# Reading a Greasy Helical Ridge with Charged Edges: A Minibinder Case Study

The target is citrate lyase holo-[acyl-carrier protein] synthase from an unclassified Candidatus Arthromitus; the chain studied may be one domain of it.

Target sequence: MIFNFKGKIQSSVFIDNLLAKSEGNILIIRPIYYKEIKKAEISLSILNLIIDKLESLYGNDMTFKMIMSDDDGPITFVVINKDSFSLKHDMSVLEDEDELGMLGVFMVYDKVENRFIKRSEANSDYRVCPICHNEEYINCDINKKHSRDKIVKFLSSKYSEIRKYFFSII

The site poses a mixed chemical problem. Its middle is oily and aromatic: L49, Y159, I162, F166 and F167 lie on helices, with I169 and I170 in a loop beside them. Yet R163 puts a positive charge in the midst of this surface, D52 and E55 add negative charge, and S45 and N48 are polar. A binder has to cover the grease without leaving the charges unanswered.

The starting design is a 64-residue minibinder.

Starting sequence: SADEDAEQIFKFVEENDIEKFSKSRLRLLLVFVEDDIKAYDDPNDPYPIRLREVKAEVERLIAQ

A model of the two together, with the target as the first chain:
Amino acid sequence: MIFNFKGKIQSSVFIDNLLAKSEGNILIIRPIYYKEIKKAEISLSILNLIIDKLESLYGNDMTFKMIMSDDDGPITFVVINKDSFSLKHDMSVLEDEDELGMLGVFMVYDKVENRFIKRSEANSDYRVCPICHNEEYINCDINKKHSRDKIVKFLSSKYSEIRKYFFSII
Amino acid sequence: SADEDAEQIFKFVEENDIEKFSKSRLRLLLVFVEDDIKAYDDPNDPYPIRLREVKAEVERLIAQ
């Protein structure tokens, strides 16, 4: 994966610097279908909700967080002091089963192995597309099966549901 | 509408003792307050002015 931070830095350089300064593995988060929606305003709202959930789940094990922006929109970097394979499994469960987690793409970078961890290495099946449920998320992404407007509408609808629930439970 | 969303926050803060909220609940409220502020182009509109007051109070509670 290649990241352009404010259009200046390739992601491998930023990841290397973060790894050198941290004790944990890196969690990198985008909204689903981020290359299609890019800088849609809903993207930042979704990432802020996801960060709040991660803080609740990991507490003091979450030792770094940052939201940045590039040509593909907002991107979140988090350092979590947890085994990378276990972390990837946790994130895969969030993607598959959580109402907020289904809206994100959670990429785990292993500090020791210097690579991303795949779902298949973390006792997890392939990801089904959260919008259509008809095929693998990666196939919908690569083949651009969903229009920008459809993706934004889906994200906005889910955001509204989460907001409505928050204000209704008092 | 943006005004309806802001009114929802004002009613919620009025009807609840947010000083007793957990920091997690306060942080989530802050997300929604900040999002609602972004919906306004005029910073001098009474609604974003009041929303910024709510934001400041929530931030104060998170910090203590």
């Amino acid at each position: 994966m290649i990241f352009n931070f404010k259009g200046k830095i390739q992601s491998s350089v930023f990841i290397d610097n973060l790894l050198a300064k941290s004790e944990g593995n890196i969690l990198i988060i985008r909204p689903i279908y981020y290359k299609e929606i890019k800088k849609a305003e809903i993207s930042l709202s979704i990432l802020n909700l996801i960060i709040d959930k991660l803080e609740s789940l990991y507490g003091n094990d979450m030792t770094f967080k940052m939201i940045m922006s590039d040509d593909d929109g907002p991107i979140t970097f988090v350092v979590i002091n947890k085994d990378s394979f276990s972390l990837k499994h946790d994130m895969s469960v969030l993607e598959d089963e959580d109402e907020l987690g289904m809206l994100g793409v959670f990429m785990v970078y292993d500090k020791v192995e210097n690579r991303f961890i795949k779902r298949s290495e973390a006792n997890s099946d392939y990801r089904v597309c959260p919008i259509c449920h008809n095929e693998e998320y990666i196939n919908c992404d690569i083949n651009k099966k969903h229009s920008r407007d459809k993706i934004v509408k889906f994200l906005s609808s889910k955001y509204s549901e989460i907001r409505k629930y928050f204000f209704s439970i008092i | 509408s943006a005004d309806e969303d802001a009114e929802q926050i004002f009613k919620f803060v009025e009807e609840n003792d947010i000083e007793k909220f957990s920091k997690s609940r306060l942080r989530l409220l802050l997300v929604f307050v900040e999002d609602d502020i972004k919906a306004y182009d005029d910073p001098n509109d009474p609604y974003p002015i009041r929303l910024r007051e709510v934001k400041a109070e929530v931030e104060r509670l998170i910090a203590q």

Its first two helices face the target. From helix 1, I9 and F12 meet the target's phenylalanines, while D5 and Q8 engage R163. From helix 2, F32 reaches into the oily centre, R25, L28 and L29 lie along F166, and D35 and D36 make polar contacts. Structures and effects on binding alike are computed here: a modelled score of the interface, not an experiment, stands behind each one.

## 1. K38R

K38 sits on helix 2 of the binder, where it makes only marginal contact with the target's L44. The mutation keeps the positive charge but changes the side chain that carries it.

The mutant is a better predicted binder than the starting design and becomes the running best. R38 now lies firmly against L44, and the binder's D35 also settles against the target's S45, although S24 loses its hydrogen bond to S56. The larger arginine side chain probably covers L44 more fully than lysine did.

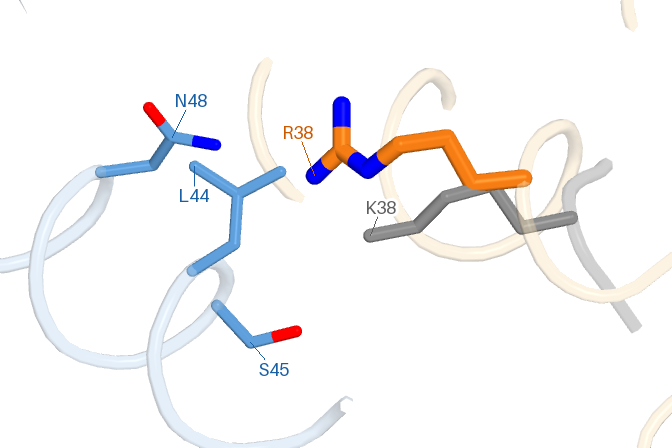
K38R beside the target's L44, S45 and N48, with the old side chain in gray, the new one in orange and the target's residues in blue. In every panel, a dashed line is a polar contact in that particular model; only those that persist from model to model count as bonds in the text.

## 2. S22P

S22 lies in the loop that leads into helix 2 of the binder and has no lasting contact with the target. The mutation replaces a small polar residue with a rigid one.

In the prediction, the mutant comes out level with the running best, which is kept. P22 does not touch the target either, so the contacts offer no reason to expect a change.

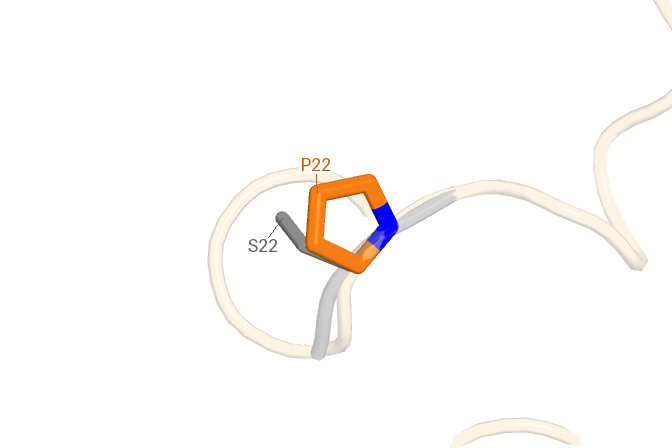
S22P in the binder's loop, with no target residue close enough to be drawn.

## 3. Q8Y

Q8, on helix 1 of the binder, does two jobs: it hydrogen-bonds to the target's R163 and rests against F167. Tyrosine brings an aromatic ring and a hydroxyl in place of the amide.

This mutant ranks far lower than the running best and is not carried forward. Y8 still lies against F167, but the hydrogen bond to R163 is gone; elsewhere, the binder's R25 picks up contact with the target's I170. The likely cost is a polar partner lost from a charged residue, which more aromatic surface does not repay.

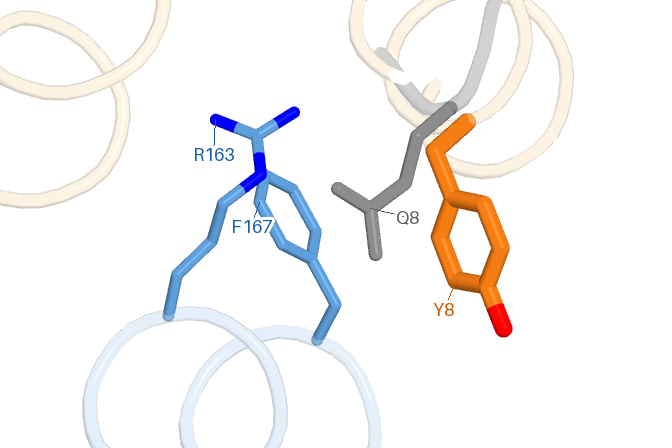
Q8Y beside the target's R163 and F167.

## 4. R25K and F32V

Both residues are on helix 2 of the binder. R25 lies over the target's F166 and I169, and its side chain hydrogen-bonds to the backbone of I169. F32 has the widest reach of any binder residue, touching L49, Y159, I162, R163, F166 and F167. One mutation keeps a positive charge; the other swaps an aromatic ring for a small aliphatic group.

The pair is predicted to bind far more weakly, and the running best stands. The model does not place either new side chain reliably, so no new contacts can be read. Valine is probably too small to fill the space left by phenylalanine, but this pair alone cannot divide the loss between the two mutations.

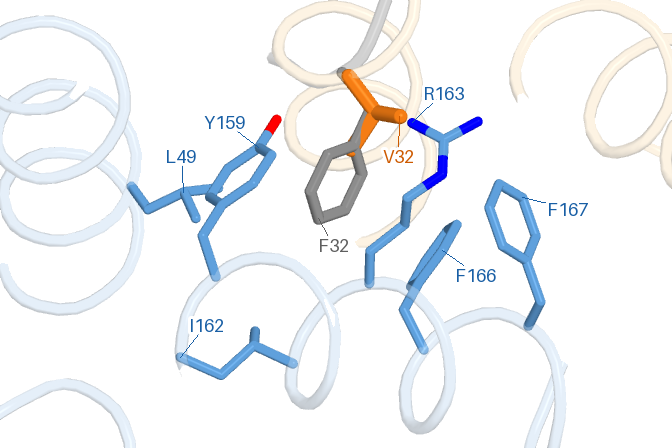
F32V among the target's L49, Y159, I162, R163, F166 and F167.

## 5. V31Y and D36G

V31, on helix 2 of the binder, nestles against the target's N48 and L49. D36, a little further along, forms a salt bridge with R163. The mutations put a bulky ring at the first position and remove the side chain altogether at the second.

The double mutant falls far behind the running best in the prediction and is dropped. Its binding pose is too uncertain for contacts to be assigned. Losing the negative charge opposite R163 is a plausible part of the damage, though the larger residue at 31 could be as much to blame.

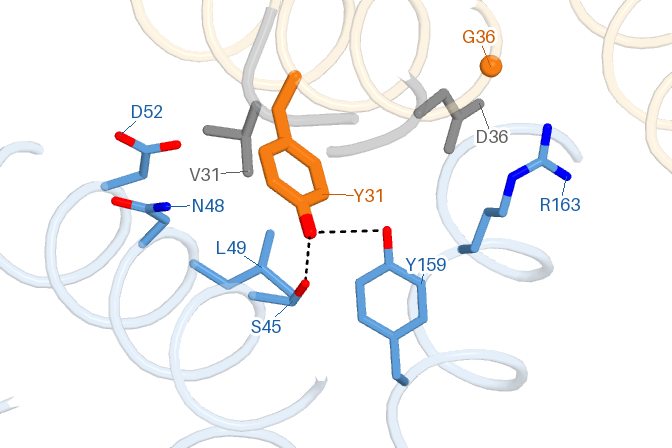
V31Y and D36G near the target's S45, N48, L49, D52, Y159 and R163.

## 6. F12I and D35V

F12, on helix 1 of the binder, presses its ring against the target's F166 and F167. D35, on helix 2, touches S45 and hydrogen-bonds to Y159. Here an aromatic residue becomes aliphatic, and an acidic one becomes hydrophobic.

The result is a much poorer predicted binder, so the running best is unchanged. Neither replacement has a dependable position in the model. Valine cannot form the hydrogen bond that D35 made to Y159, which may explain some of the loss; the share due to F12I remains unknown.

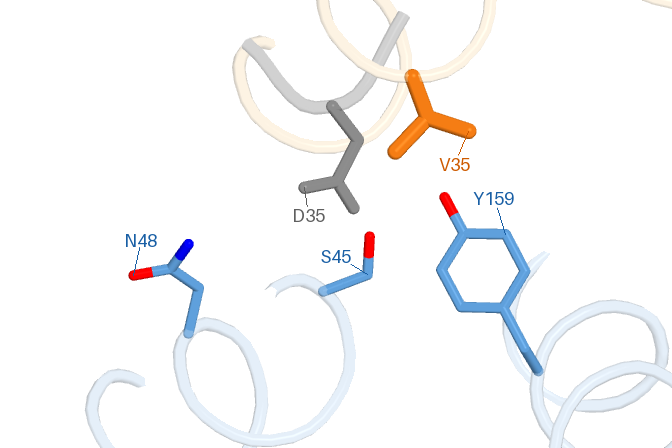
D35V beside the target's S45, N48 and Y159.

## 7. D5E and L28I

D5, near the start of helix 1 of the binder, lies against the target's R163 and hydrogen-bonds to it through its own backbone. L28, on helix 2, covers part of F166. Both mutations are conservative: acid for acid, and one branched aliphatic for another.

Even so, the mutant ranks lower than the running best and goes no further. E5 keeps both of its contacts with R163, and I28 still covers F166. The listed contacts therefore do not explain the drop, nor do they show which mutation causes it.

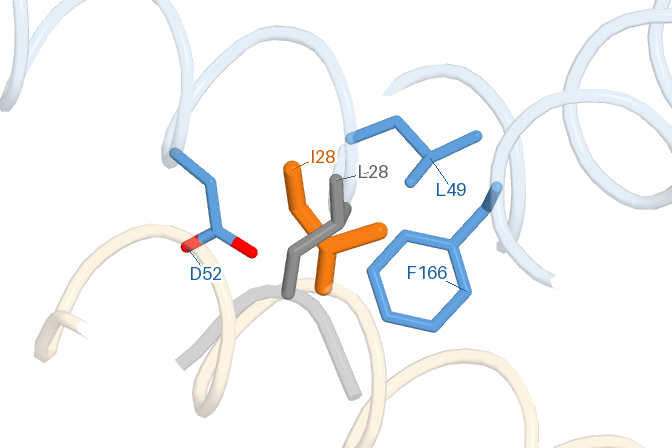
L28I beside the target's L49, D52 and F166.

## 8. I9L and F32H

I9, on helix 1 of the binder, rests on the target's F167. F32 is the central helix 2 residue, in contact with L49, Y159, I162, R163, F166 and F167. The first mutation only reshapes an aliphatic side chain; the second keeps a ring but makes it smaller and polar.

The prediction puts this mutant far behind, and the running best is retained. No reliable contacts can be assigned to L9 or H32. A polar histidine is a poor match for such an oily setting, which makes F32H the likelier source of trouble, though I9L is not tested separately.

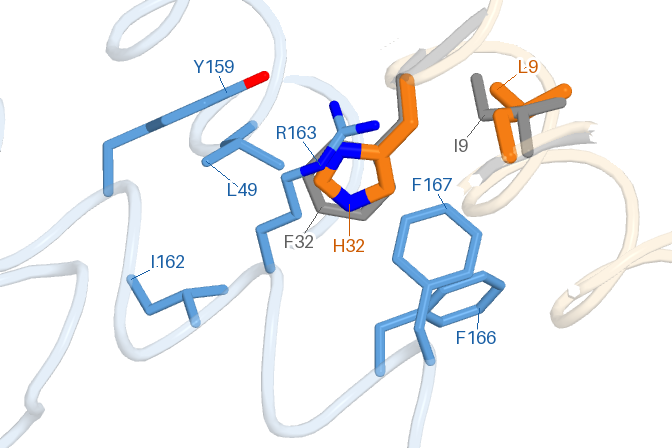
F32H and I9L, laid onto the earlier design's pose, near the target's L49, Y159, I162, R163, F166 and F167.

## 9. V31Y and D35S

V31 again starts from its contacts with the target's N48 and L49, and D35 from its touch on S45 and hydrogen bond to Y159. Tyrosine adds bulk at 31, while serine at 35 stays polar but is shorter and uncharged.

The mutant is predicted to bind far more weakly than the running best, which remains in place. Once more the model gives no trustworthy pose. Serine may be too short to replace the aspartate's contacts, but the added bulk at 31 is an equally open explanation.

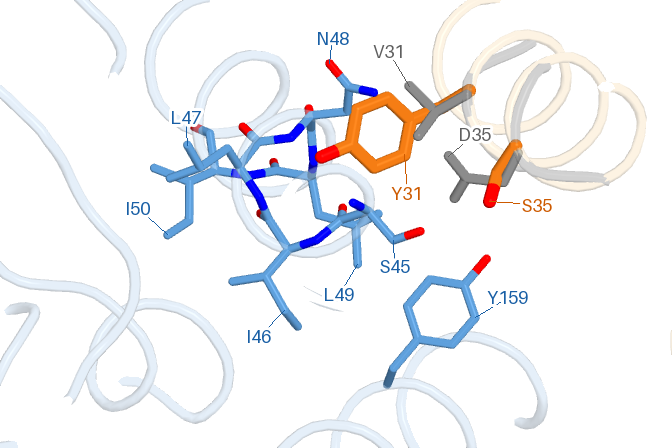
V31Y and D35S, laid onto the earlier design's pose, near the target's S45, I46, L47, N48, L49, I50 and Y159.

## 10. F32V

This mutation now stands alone. F32 on helix 2 of the binder touches the target's L49, Y159, I162, R163, F166 and F167, and valine offers a much smaller, non-aromatic surface.

By itself, the change yields a far poorer predicted binder, and the running best is kept. V32 has no confidently modelled contacts. The lost size and aromatic surface are the probable cause. F32V is thus enough to bring about a large loss, leaving the effect of R25K in the earlier pair undetermined.

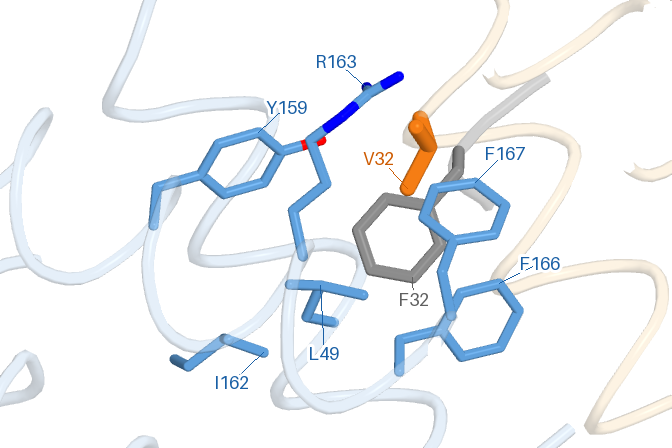
F32V among the target's L49, Y159, I162, R163, F166 and F167.

## 11. R38A

R38, on helix 2 of the binder, lies against the target's L44. Alanine removes nearly all of that side chain, and its charge with it.

The mutant comes out behind in the prediction, so R38 stays. A38 makes no lasting contact with the target. The simplest inference is that alanine is too small to cover L44.

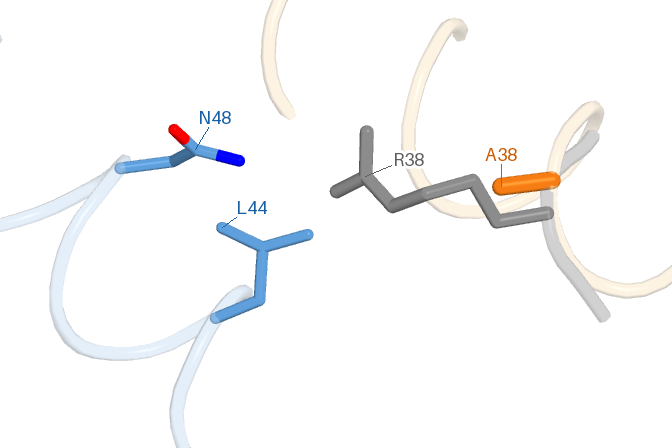
R38A beside the target's L44 and N48.

## 12. I9V and V33I

I9, on helix 1 of the binder, touches the target's F167. V33, on helix 2, has no steady contact with the target. The two mutations trade sizes: the residue at the interface becomes slightly smaller, and the one away from it slightly larger.

This double mutant ranks higher and becomes the running best. V9 still rests on F167, I33 remains clear of the target, and the binder's D5 gains a salt bridge with R163. That new pairing of opposite charges may account for the gain, but the two mutations are not separated.

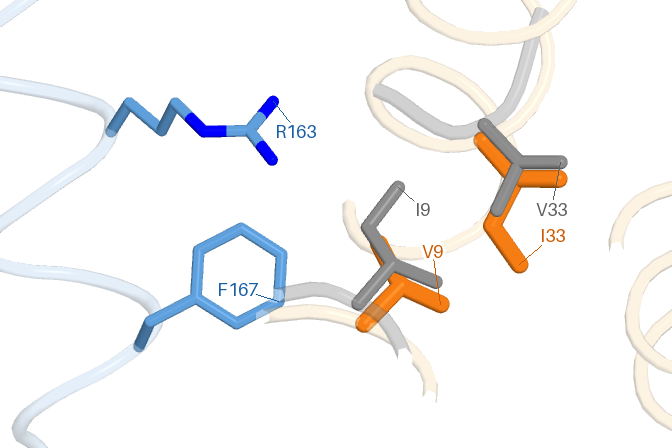
I9V and V33I, with the target's R163 and F167.

## 13. R27L

R27, on helix 2 of the binder, forms a salt bridge with the target's D52. Leucine is uncharged and cannot do so.

The prediction scarcely separates this mutant from the running best, which is left unchanged. L27 only grazes D52. The salt bridge apparently contributes little to the predicted binding, perhaps because charged groups can also be satisfied by water.

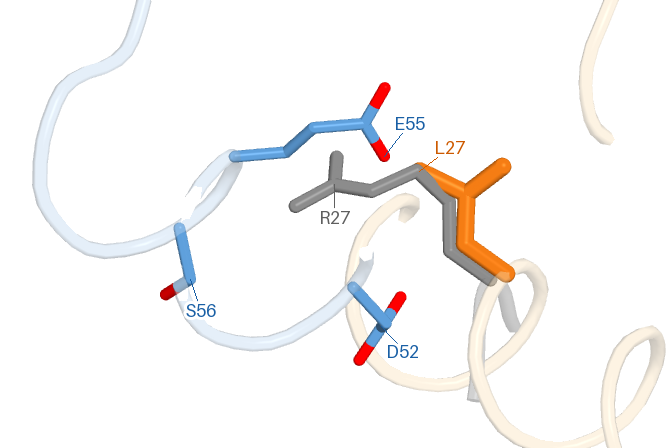
R27L beside the target's D52, E55 and S56.

## 14. S22P and E57R

S22 is in the loop before helix 2 of the binder, and E57 is on helix 3; neither has a steady contact with the target. The mutations introduce a rigid proline and reverse a charge.

Together they give a mutant that is predicted to bind more tightly, and it becomes the running best. P22 and R57 still make no steady contact with the target, so the interface does not explain the improvement. S22P made no clear difference alone, which points towards E57R or the combination, but the background has changed since then.

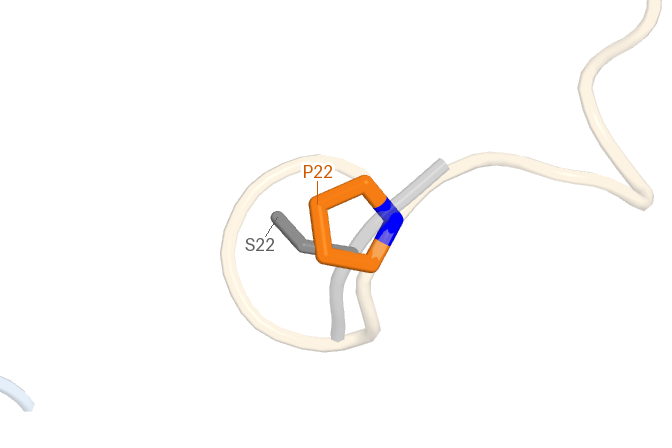
S22P in the binder's loop, with no target residue close enough to be drawn.

## 15. R27H and R38A

In the current design, R27 makes only slight contact with the target's D52, while R38 lies against L44. Both are on helix 2 of the binder. Histidine is a smaller residue than arginine, and alanine is smaller still.

The pair is a poorer predicted binder and is set aside. H27 keeps the slight contact with D52, while A38 has no steady contact with the target. Loss of the cover over L44 is the likely reason, in line with R38A alone; any effect of R27H is hidden beneath it.

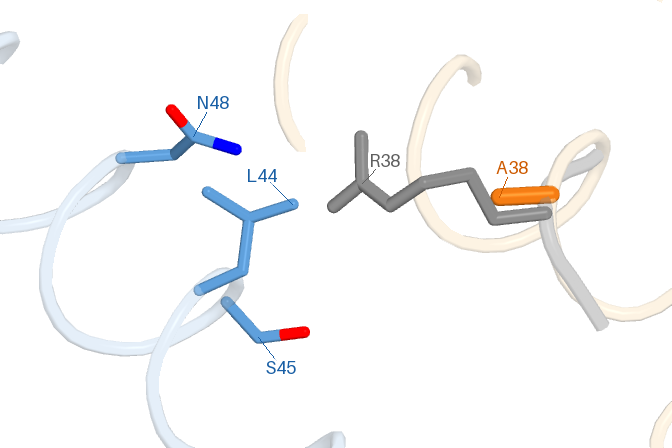
R38A beside the target's L44, S45 and N48.

## 16. F12W and F32Y

F12, on helix 1 of the binder, lies against the target's F166 and F167. F32, on helix 2, touches L49, Y159, I162, R163, F166 and F167. Both mutations preserve aromaticity: tryptophan is larger, and tyrosine adds a hydroxyl.

The mutant ranks far lower, so the running best holds. Neither new ring is placed with confidence. Extra bulk at 12 or a polar group at 32 may fit badly into an already filled, oily interface, but the pair does not show which matters more.

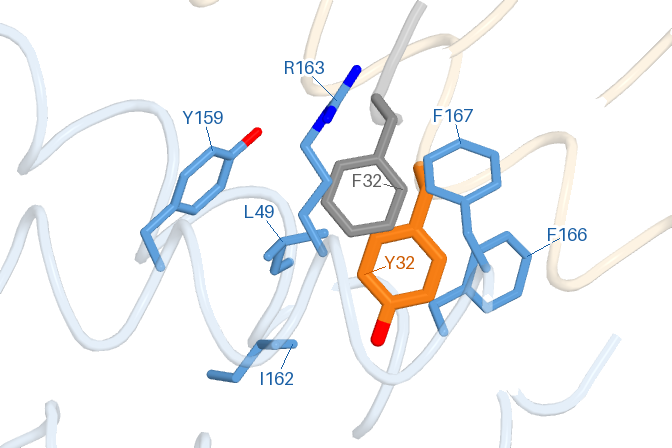
F32Y among the target's L49, Y159, I162, R163, F166 and F167.

## The overall best design

The best design is the mutant from section 14, which carries K38R, I9V, V33I, S22P and E57R. It is predicted to bind far more tightly than the starting design, and its interface is modelled with confidence.

Final sequence: SADEDAEQVFKFVEENDIEKFPKSRLRLLLVFIEDDIRAYDDPNDPYPIRLREVKARVERLIAQ

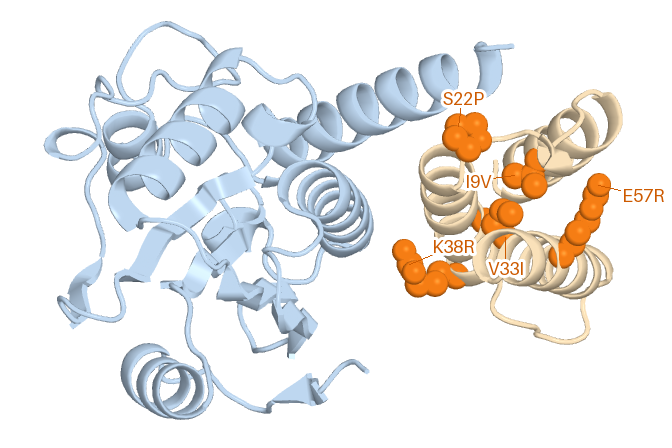
The whole final complex, with the target in pale blue, the binder in pale orange and the side chains that differ from the start shown as orange spheres.

## What this target wants from a binder

The predictions favor a large, non-polar aromatic at the centre. Phenylalanine at 32 is the clearest case: valine alone causes a large loss, and histidine and tyrosine each appear in pairs that fare equally badly. F12 seems to play a similar part against the target's F166 and F167, though its replacements were never modelled alone.

Around that core, the target's R163 calls for polar and acidic partners. Q8 should stay, since tyrosine there is strongly disfavored. D5 and D36 also suit this arginine, but their mutations came in pairs, so their separate worth is uncertain. The same doubt covers D35, which meets S45 and Y159, and V31, where tyrosine twice accompanies a large loss.

At the edge, arginine at 38 covers the target's L44 better than lysine or alanine. A small aliphatic residue suits position 9, against F167, and leucines at 28 and 29 cover F166. Position 27 appears tolerant, since losing its salt bridge to D52 changes little.

What to avoid, then, is shrinking or adding polarity to the central aromatic, taking polar partners away from R163, and stripping the cover from L44. Residues away from the interface deserve attention too: changes at 22 and 57 together improve the prediction without touching the target, for reasons the contacts do not reveal.